Side-chain swaps in a minibinder against an Rv2179c-like exoribonuclease domain protein

A tyrosine on one of the target's helices stands out at this binding site, with binder residues from neighbouring strands gathered around it. The target is a 3'-5' exoribonuclease Rv2179c-like domain-containing protein, and the binder is a 63-residue minibinder. All structures and binding outcomes here are computed predictions, and none comes from an assay.

The target sequence, which may be a single domain of the protein: MSRIDVMVDIETLGTGSNATIFQIAAVAFNIETGEHCSKFNMIADISKSRKLNVDGSTLKWWLNTNKELLTDLLNKGEESSEDLLSKFNNWLMYLTSDLRDIYLWGNGILFDNKMIQQQLTDSGEVYPIFYKNDRDVRTIVDLAGKKLGITEQELKDKFKDDKLVHHDAFDDVKYQINLVAGCYKLLISK

The starting binder sequence: FPGAKILSISSEPKEKLNELWVIIKAIDKDGERFNLKLVYKDGKLKKITKIQDGYLEDFYFNN

Computed backbone of the complex, before any changes:
């Protein structure tokens, strides 16, 4: 069996299910080793998107806390947000021969995974992840923390890597992979 | 798949496996989108997977 796990992180202009996604960063990895197998990192040019859904509170948050990053990302985009979603979907479908082997991880699956699925479906694309194969970073972190008798924050601190640029969504994915693979190893060890 | 319309076809060779993977995006007679993933091994069709919103149906071929 050739299981492949995918960590995804999205950047959005809102928190609702139809809020515009303007970046998808994802890495396919081996959950037992943390080894990266394939990557996807794409930023949309939101001026080309057919529909924009922007929450005022989210926009204020970006402008008040990360406006230079937001400006950078919005200037880098090349394709519409609809094309971003389509290209991510195609990348998933070519990851492995048996799509049942793909497990999609989000750090809140009701945010990342659901927004991707909902917007793919609404745009007429077909979501390729088997319905039982969504996985949430929060669940494995909670279980590993309980096994070690430490808080989630203490556990997250164990897997920090000072080399990662934490303003970069792709580096956030790498951190989350380190965390998940580390938690996985802790949980299956005796 | 009778009455279905092909919307697009793409492919990607997988040289390490000696396989070709083909994705067909289609729409059925009722207007519902689905995808087919075809896996060719050693030039012969091995498997078709029908993909429809988180549901997968596999068809295997003797070669």
């Amino acid at each position: 069996m050739s299981r492949i796990d995918v960590m995804v992180d999205i950047e959005t202009l809102g928190t609702g299910s139809n809020a515009t996604i303007f970046q998808i960063a994802a890495v396919a990895f081996n959950i037992e080793t943390g080894e990266h197998c394939s990557k996807f990192n794409m930023i949309a040019d939101i001026s080309k998107s057919r529909k924009l859904n922007v929450d005022g509170s989210t926009l204020k948050w970006w402008l008040n806390t990360n406006k230079e990053l937001l400006t950078d990302l919005l200037n880098k985009g090349e394709e519409s947000s609809e094309d971003l979603l389509s290209k991510f979907n195609n990348w998933l479908m070519y990851l492995t021969s048996d799509l049942r082997d793909i497990y999609l991880w989000g750090n809140g699956i009701l945010f990342d995974n659901k927004m991707i699925q909902q917007q793919l479906t609404d745009s007429g694309e077909v979501y390729p992840i088997f319905y039982k194969n969504d996985r949430d970073v929060r669940t494995i972190v909670d279980l590993a923390g309980k096994k070690l008798g430490i808080t989630e924050q203490e556990l997250k601190d164990k897997f920090k890597d000072d080399k990662l640029v934490h303003h970069d969504a792709f580096d956030d994915v790498k951190y989350q992979i380190n965390l998940v693979a580390g938690c996985y190893k802790l949980l299956i060890s005796k | 798949f009778p009455g279905a319309k092909i919307l697009s076809i793409s492919s990607e060779p997988k040289e390490k496996l000696n396989e070709l993977w083909v994705i067909i995006k289609a729409i059925d007679k009722d207007g519902e989108r689905f995808n087919l993933k075809l896996v060719y091994k050693d030039g012969k069709l091995k498997k078709i997977t029908k993909i429809q919103d988180g549901y997968l149906e596999d068809f295997y071929f003797n070669n």

The tyrosine is target Y94, met by binder S10, S11, E12, K14, W21 and I23. The site continues along a target loop from T96 to R100 and another from G124 to Y131, each mixing charged, polar and hydrophobic side chains. Every design below makes one swap in the current lead, the best binder so far, which at first is the starting sequence.

The first design carries W21H, and its predicted affinity improves on the starting binder. On the binder's second strand, tryptophan lies against target Y94, L95, T96 and S97. The smaller histidine keeps only Y94 and S97. Meanwhile binder E19 gains a hydrogen bond to target S97, and binder K37 loses its contact with that serine. A compact ring may leave room for a polar partner to reach the serine while still covering the tyrosine. W21H is carried forward.

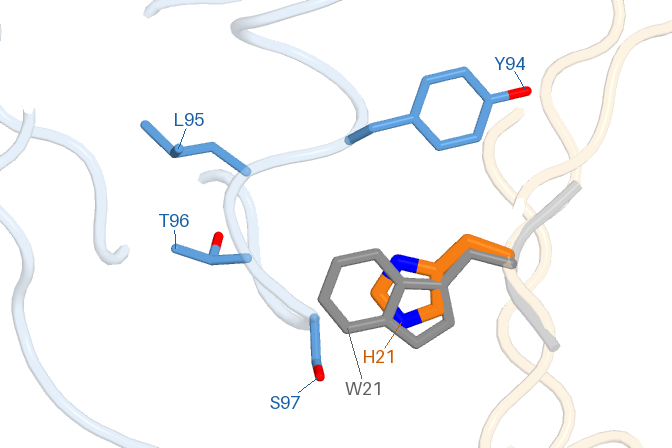
Binder swap W21H, with the old side chain in gray, the new one in orange, and target Y94, L95, T96 and S97 in blue. Here and below, any dashes link polar atoms that lie close in one sampled model; only those that persist from model to model count as bonds in the text.

For L56K, the model predicts greatly impaired binding. Leucine on the fifth strand rests against target L99, R100 and F130. Lysine keeps the contact and backbone hydrogen bond with R100 but leaves the hydrophobic residues. Nearby, binder I51 parts from target P128, and binder G54 and Y55 lose their hold on target Y131. A positive charge probably sits poorly between greasy side chains and an arginine. The leucine stays.

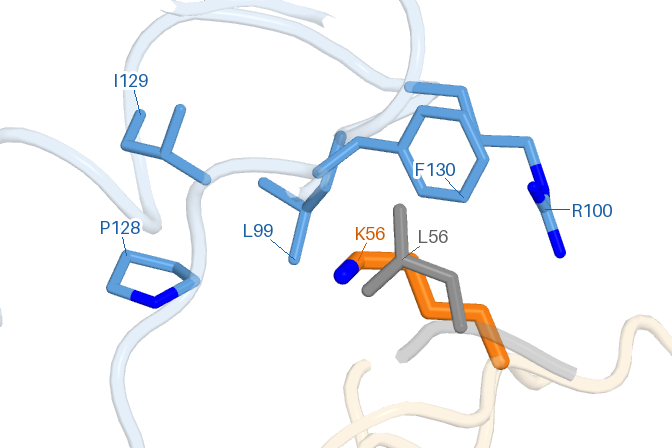
Binder swap L56K beside target L99, R100, P128, I129 and F130.

Relative to the current lead, Q52L strengthens the predicted association with the target. This fourth-strand position only grazes target V126, whether it holds glutamine or leucine, so the contacts do not explain the gain. Leucine might suit the binder's own strand better, though that is conjecture. Q52L joins W21H in the lead.

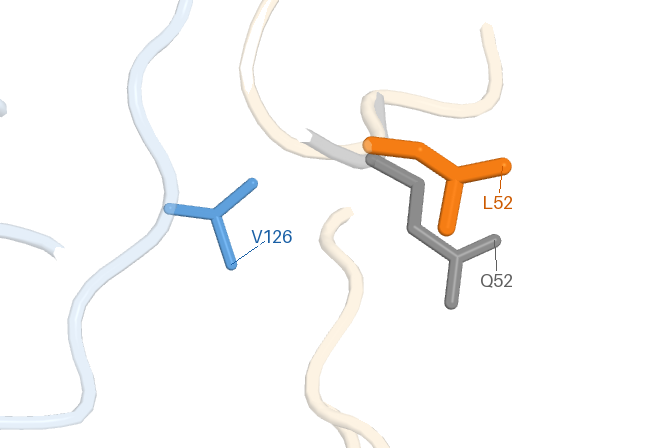
Binder swap Q52L near target V126.

With L56F, predicted affinity is about level with the current lead. Phenylalanine preserves leucine's contacts with target L99, R100 and F130 and also reaches target P128, which binder I51 gives up. Among other shifts, binder D53 trades a hydrogen bond to target Q117 for one to the backbone of target Y127. The patch appears to accept a larger hydrophobic side chain without rewarding the extra bulk. The swap is not kept.

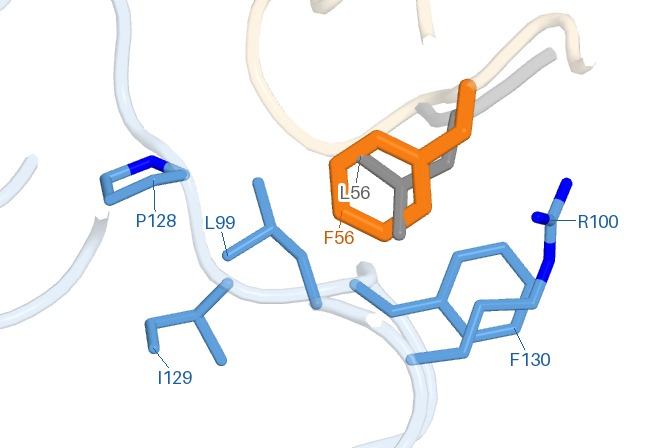
Binder swap L56F beside target L99, R100, P128, I129 and F130.

Modelled binding is severely impaired by K25F. From the second strand, lysine donates a hydrogen bond to target N90 and forms a salt bridge with target E125. Phenylalanine can do neither and merely brushes target G124 and V126, while binder N35 and I51 lose contact with V126. The likely lesson is that this polar spot needs a matching polar partner, and a new backbone hydrogen bond between binder I23 and target Y94 does not compensate. The lead retains K25.

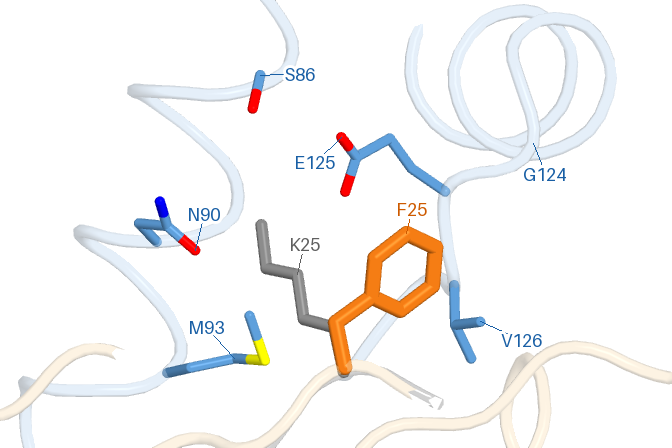
Binder swap K25F with target S86, N90, M93, G124, E125 and V126.

Compared with the current lead, E19D sharply weakens the predicted association. Glutamate on the second strand hydrogen-bonds to target S97, whereas aspartate makes no lasting contact with the target. The charge is the same, but the side chain is one methylene shorter, which suggests that reach is what matters. Even a conservative swap can be costly when a bond depends on length. E19 remains.

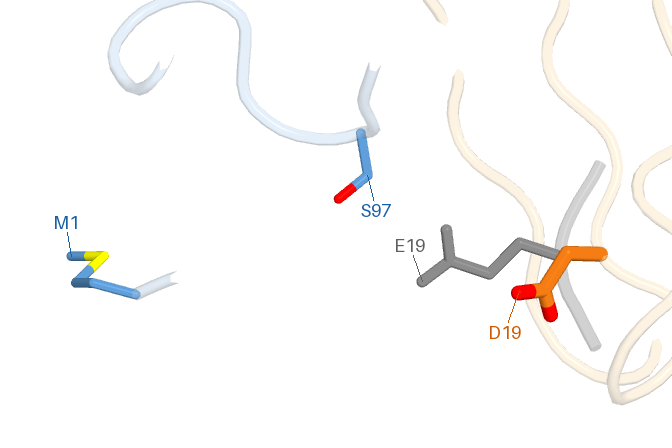
Binder swap E19D with target M1 and S97.

The design with D53S shows no real departure from the current lead in predicted affinity. Aspartate, in the loop between the binder's fourth and fifth strands, hydrogen-bonds to target Q117 and T121. Serine only skims those residues and target V126 and Y127. The aspartate's bonds may be worth little on balance, as often happens when polar groups could bond to water instead. The lead is unchanged.

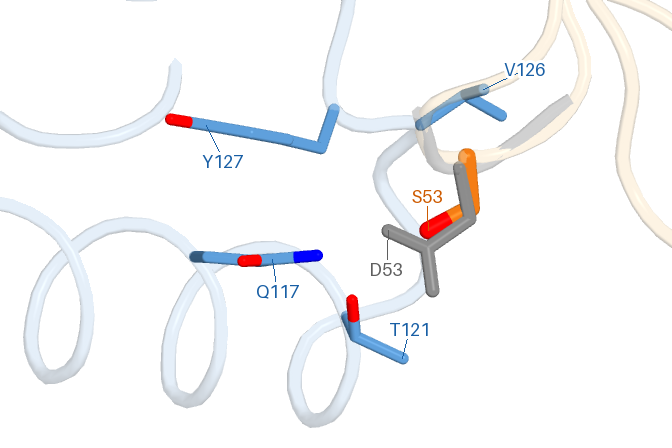
Binder swap D53S with target Q117, T121, V126 and Y127.

For P2D, the model predicts improved binding. The position lies in a loop at the binder's N-terminus, and neither proline nor aspartate stays in touch with the target. The contacts offer no explanation, although an effect on the binder's overall charge or local flexibility is possible. The current lead becomes P2D/W21H/Q52L.

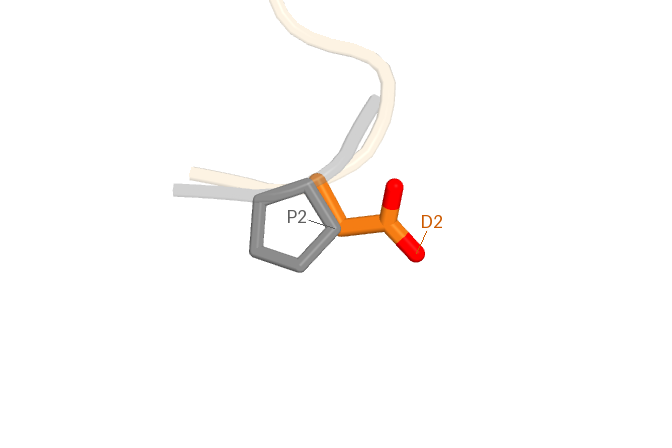
Binder swap P2D, with no target residue close enough to be drawn.

Against this lead, E12Q leaves the predicted association essentially as it was. Glutamate on the first strand leans on target Y94, and glutamine does the same. They are nearly identical in size, so the contact probably relies on the body of the side chain more than on its charge. The swap is set aside.

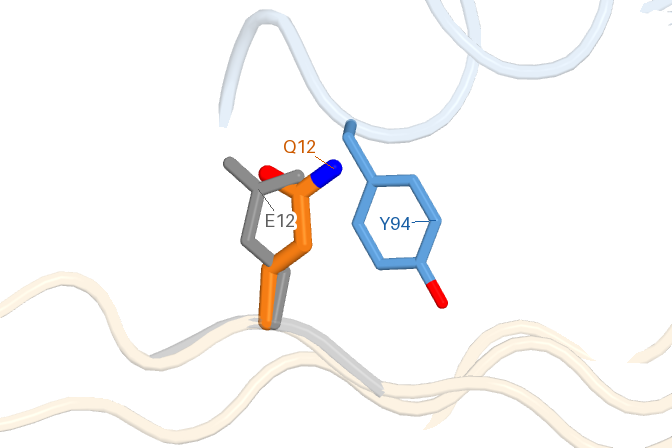
Binder swap E12Q next to target Y94.

Predicted affinity with D53N is about the same as for the current lead. Asparagine keeps the hydrogen bond to target T121 and drops the one to target Q117. Taken with the serine design, this suggests that binder position 53 needs neither a negative charge nor all of its hydrogen bonds, at least among small polar residues. The aspartate stays.

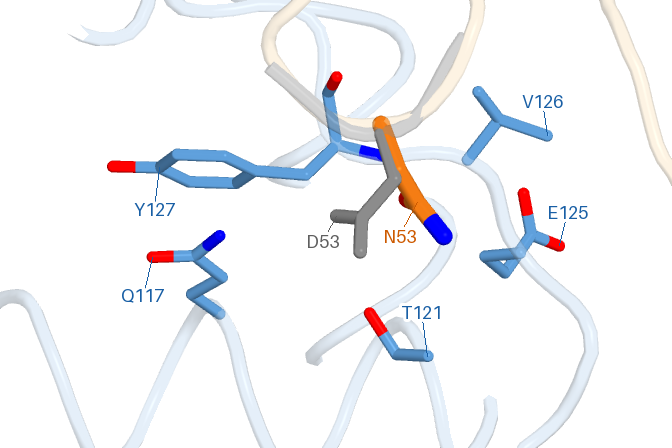
Binder swap D53N with target Q117, T121, E125, V126 and Y127.

Modelled binding is practically unaltered by K47M. Lysine on the fourth strand forms a salt bridge with target D98, and methionine simply rests against that residue. Binder Y60 picks up a hydrogen bond to D98, and binder V39 comes against target S97. These additions may offset the lost charge pair, or the salt bridge may contribute little in the first place. The lead keeps K47.

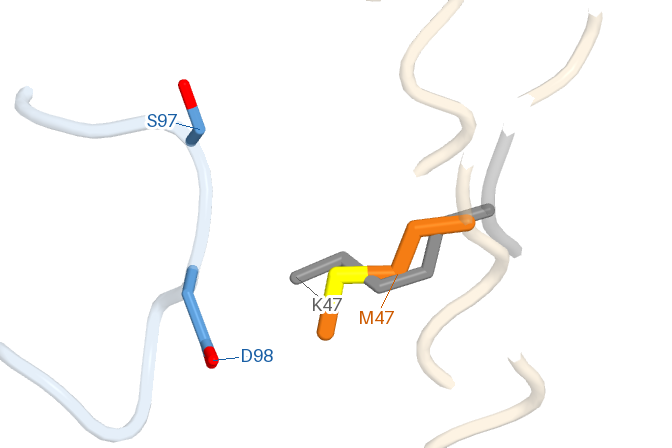
Binder swap K47M with target S97 and D98.

Relative to the current lead, R33E weakens the computed association. Arginine on the third strand hydrogen-bonds to the backbone of target G124 and lies against target V126. Glutamate touches G124 but makes neither of those interactions. A carboxylate cannot donate a hydrogen bond to a backbone carbonyl, and it brings negative charge toward target E125, so either effect could account for the decline. R33 is retained.

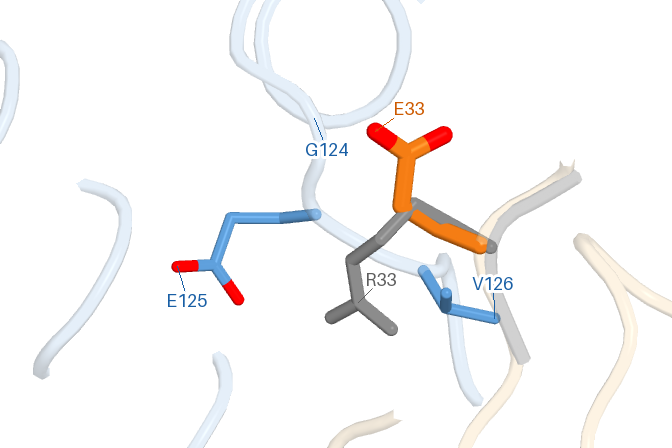
Binder swap R33E with target G124, E125 and V126.

L56G brings a steep decline in predicted affinity from the current lead. Glycine preserves the backbone hydrogen bond to target R100 but has no side chain to set against target L99, R100 and F130. Binder R33 also loses contact with target V126, and glycine may make the strand more flexible. Since leucine and phenylalanine fare alike while lysine and glycine fare far worse, hydrophobic cover of L99 and F130 seems to be the requirement. The lead keeps its leucine.

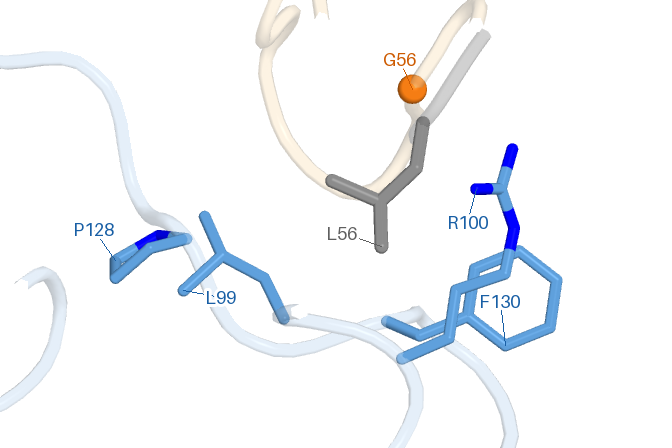
Binder swap L56G beside target L99, R100, P128 and F130.

For H21T, the model predicts much poorer binding. Threonine still touches target Y94 but no longer reaches target S97, and the hydrogen bond from binder E19 to that serine disappears. Binder K37 and V39 move against S97 without making up the loss. Of the residues tried at position 21, only histidine comes with the E19 bond, so it may have the size and shape to support an arrangement that tryptophan crowds and threonine leaves loose. H21 stays.

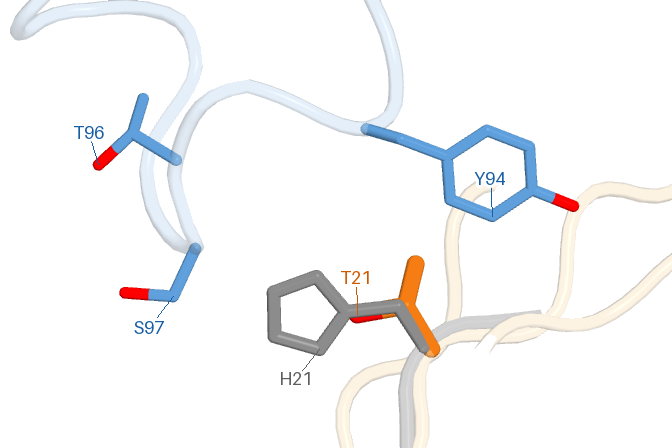
Binder swap H21T with target Y94, T96 and S97.

Compared with the current lead, K37F weakens the predicted association. Lysine on the third strand hydrogen-bonds to the backbone of target M93 and T96 while lying against target L99. Phenylalanine keeps the L99 contact and adds one with target S97, but forms no such bonds. Backbone carbonyls near the end of a helix are good partners for an ammonium group, and added nonpolar contact apparently cannot replace that pairing. The swap is not kept.

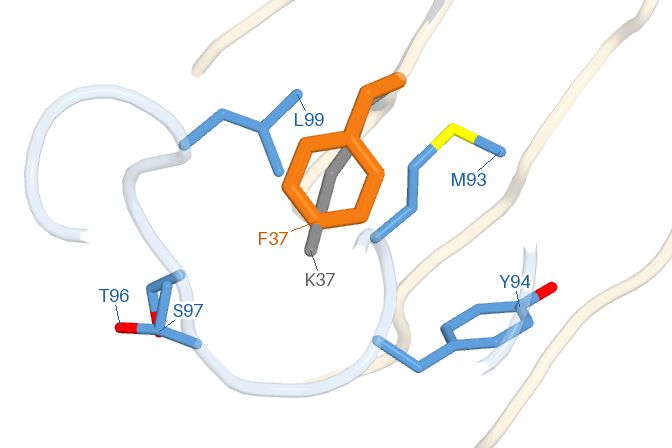
Binder swap K37F with target M93, Y94, T96, S97 and L99.

The best design overall is P2D/W21H/Q52L. It is predicted to bind far better than the starting binder, and its interface is modelled with confidence.

Its sequence: FDGAKILSISSEPKEKLNELHVIIKAIDKDGERFNLKLVYKDGKLKKITKILDGYLEDFYFNN

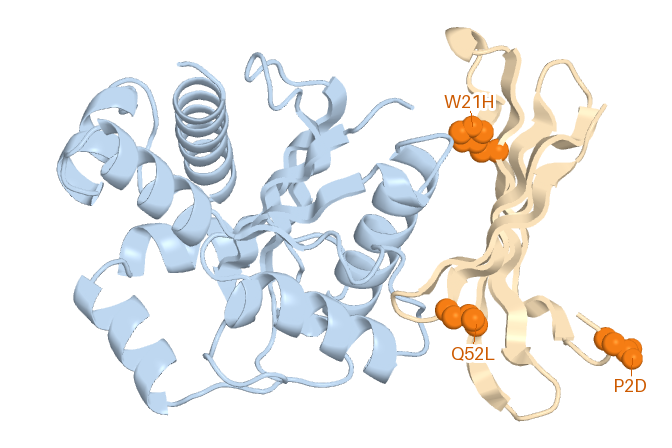
The whole final complex, with the target in pale blue, the binder in pale orange, and the side chains changed by P2D/W21H/Q52L as orange spheres.

For this target, the predictions favor a hydrophobic anchor together with well-placed polar side chains. The anchor is binder position 56, where leucine or phenylalanine covers target L99 and F130. Around target Y94 and S97, they favor histidine at binder position 21 and a glutamate at 19, long enough to reach the serine. They also favor long, positively charged hydrogen-bond donors: binder K25 for target N90 and E125, binder K37 for the backbone of target M93 and T96, and binder R33 for the backbone of target G124. Binder D2 and L52 are favored as well, for reasons the contacts do not reveal.

Binder positions 12, 47 and 53 tolerate the swaps tried there, with no predicted gain. The contacts from binder S10, S11, K14 and I23 to target Y94, and from binder G54 and Y55 to target Y131, persist in the best design, but no swap tests them directly. The changes to avoid, by these predictions, are lysine or glycine at the anchor, a shorter acid at 19, threonine or a return to tryptophan at 21, an aromatic ring in place of the lysine at 25 or 37, and a reversal of charge at 33.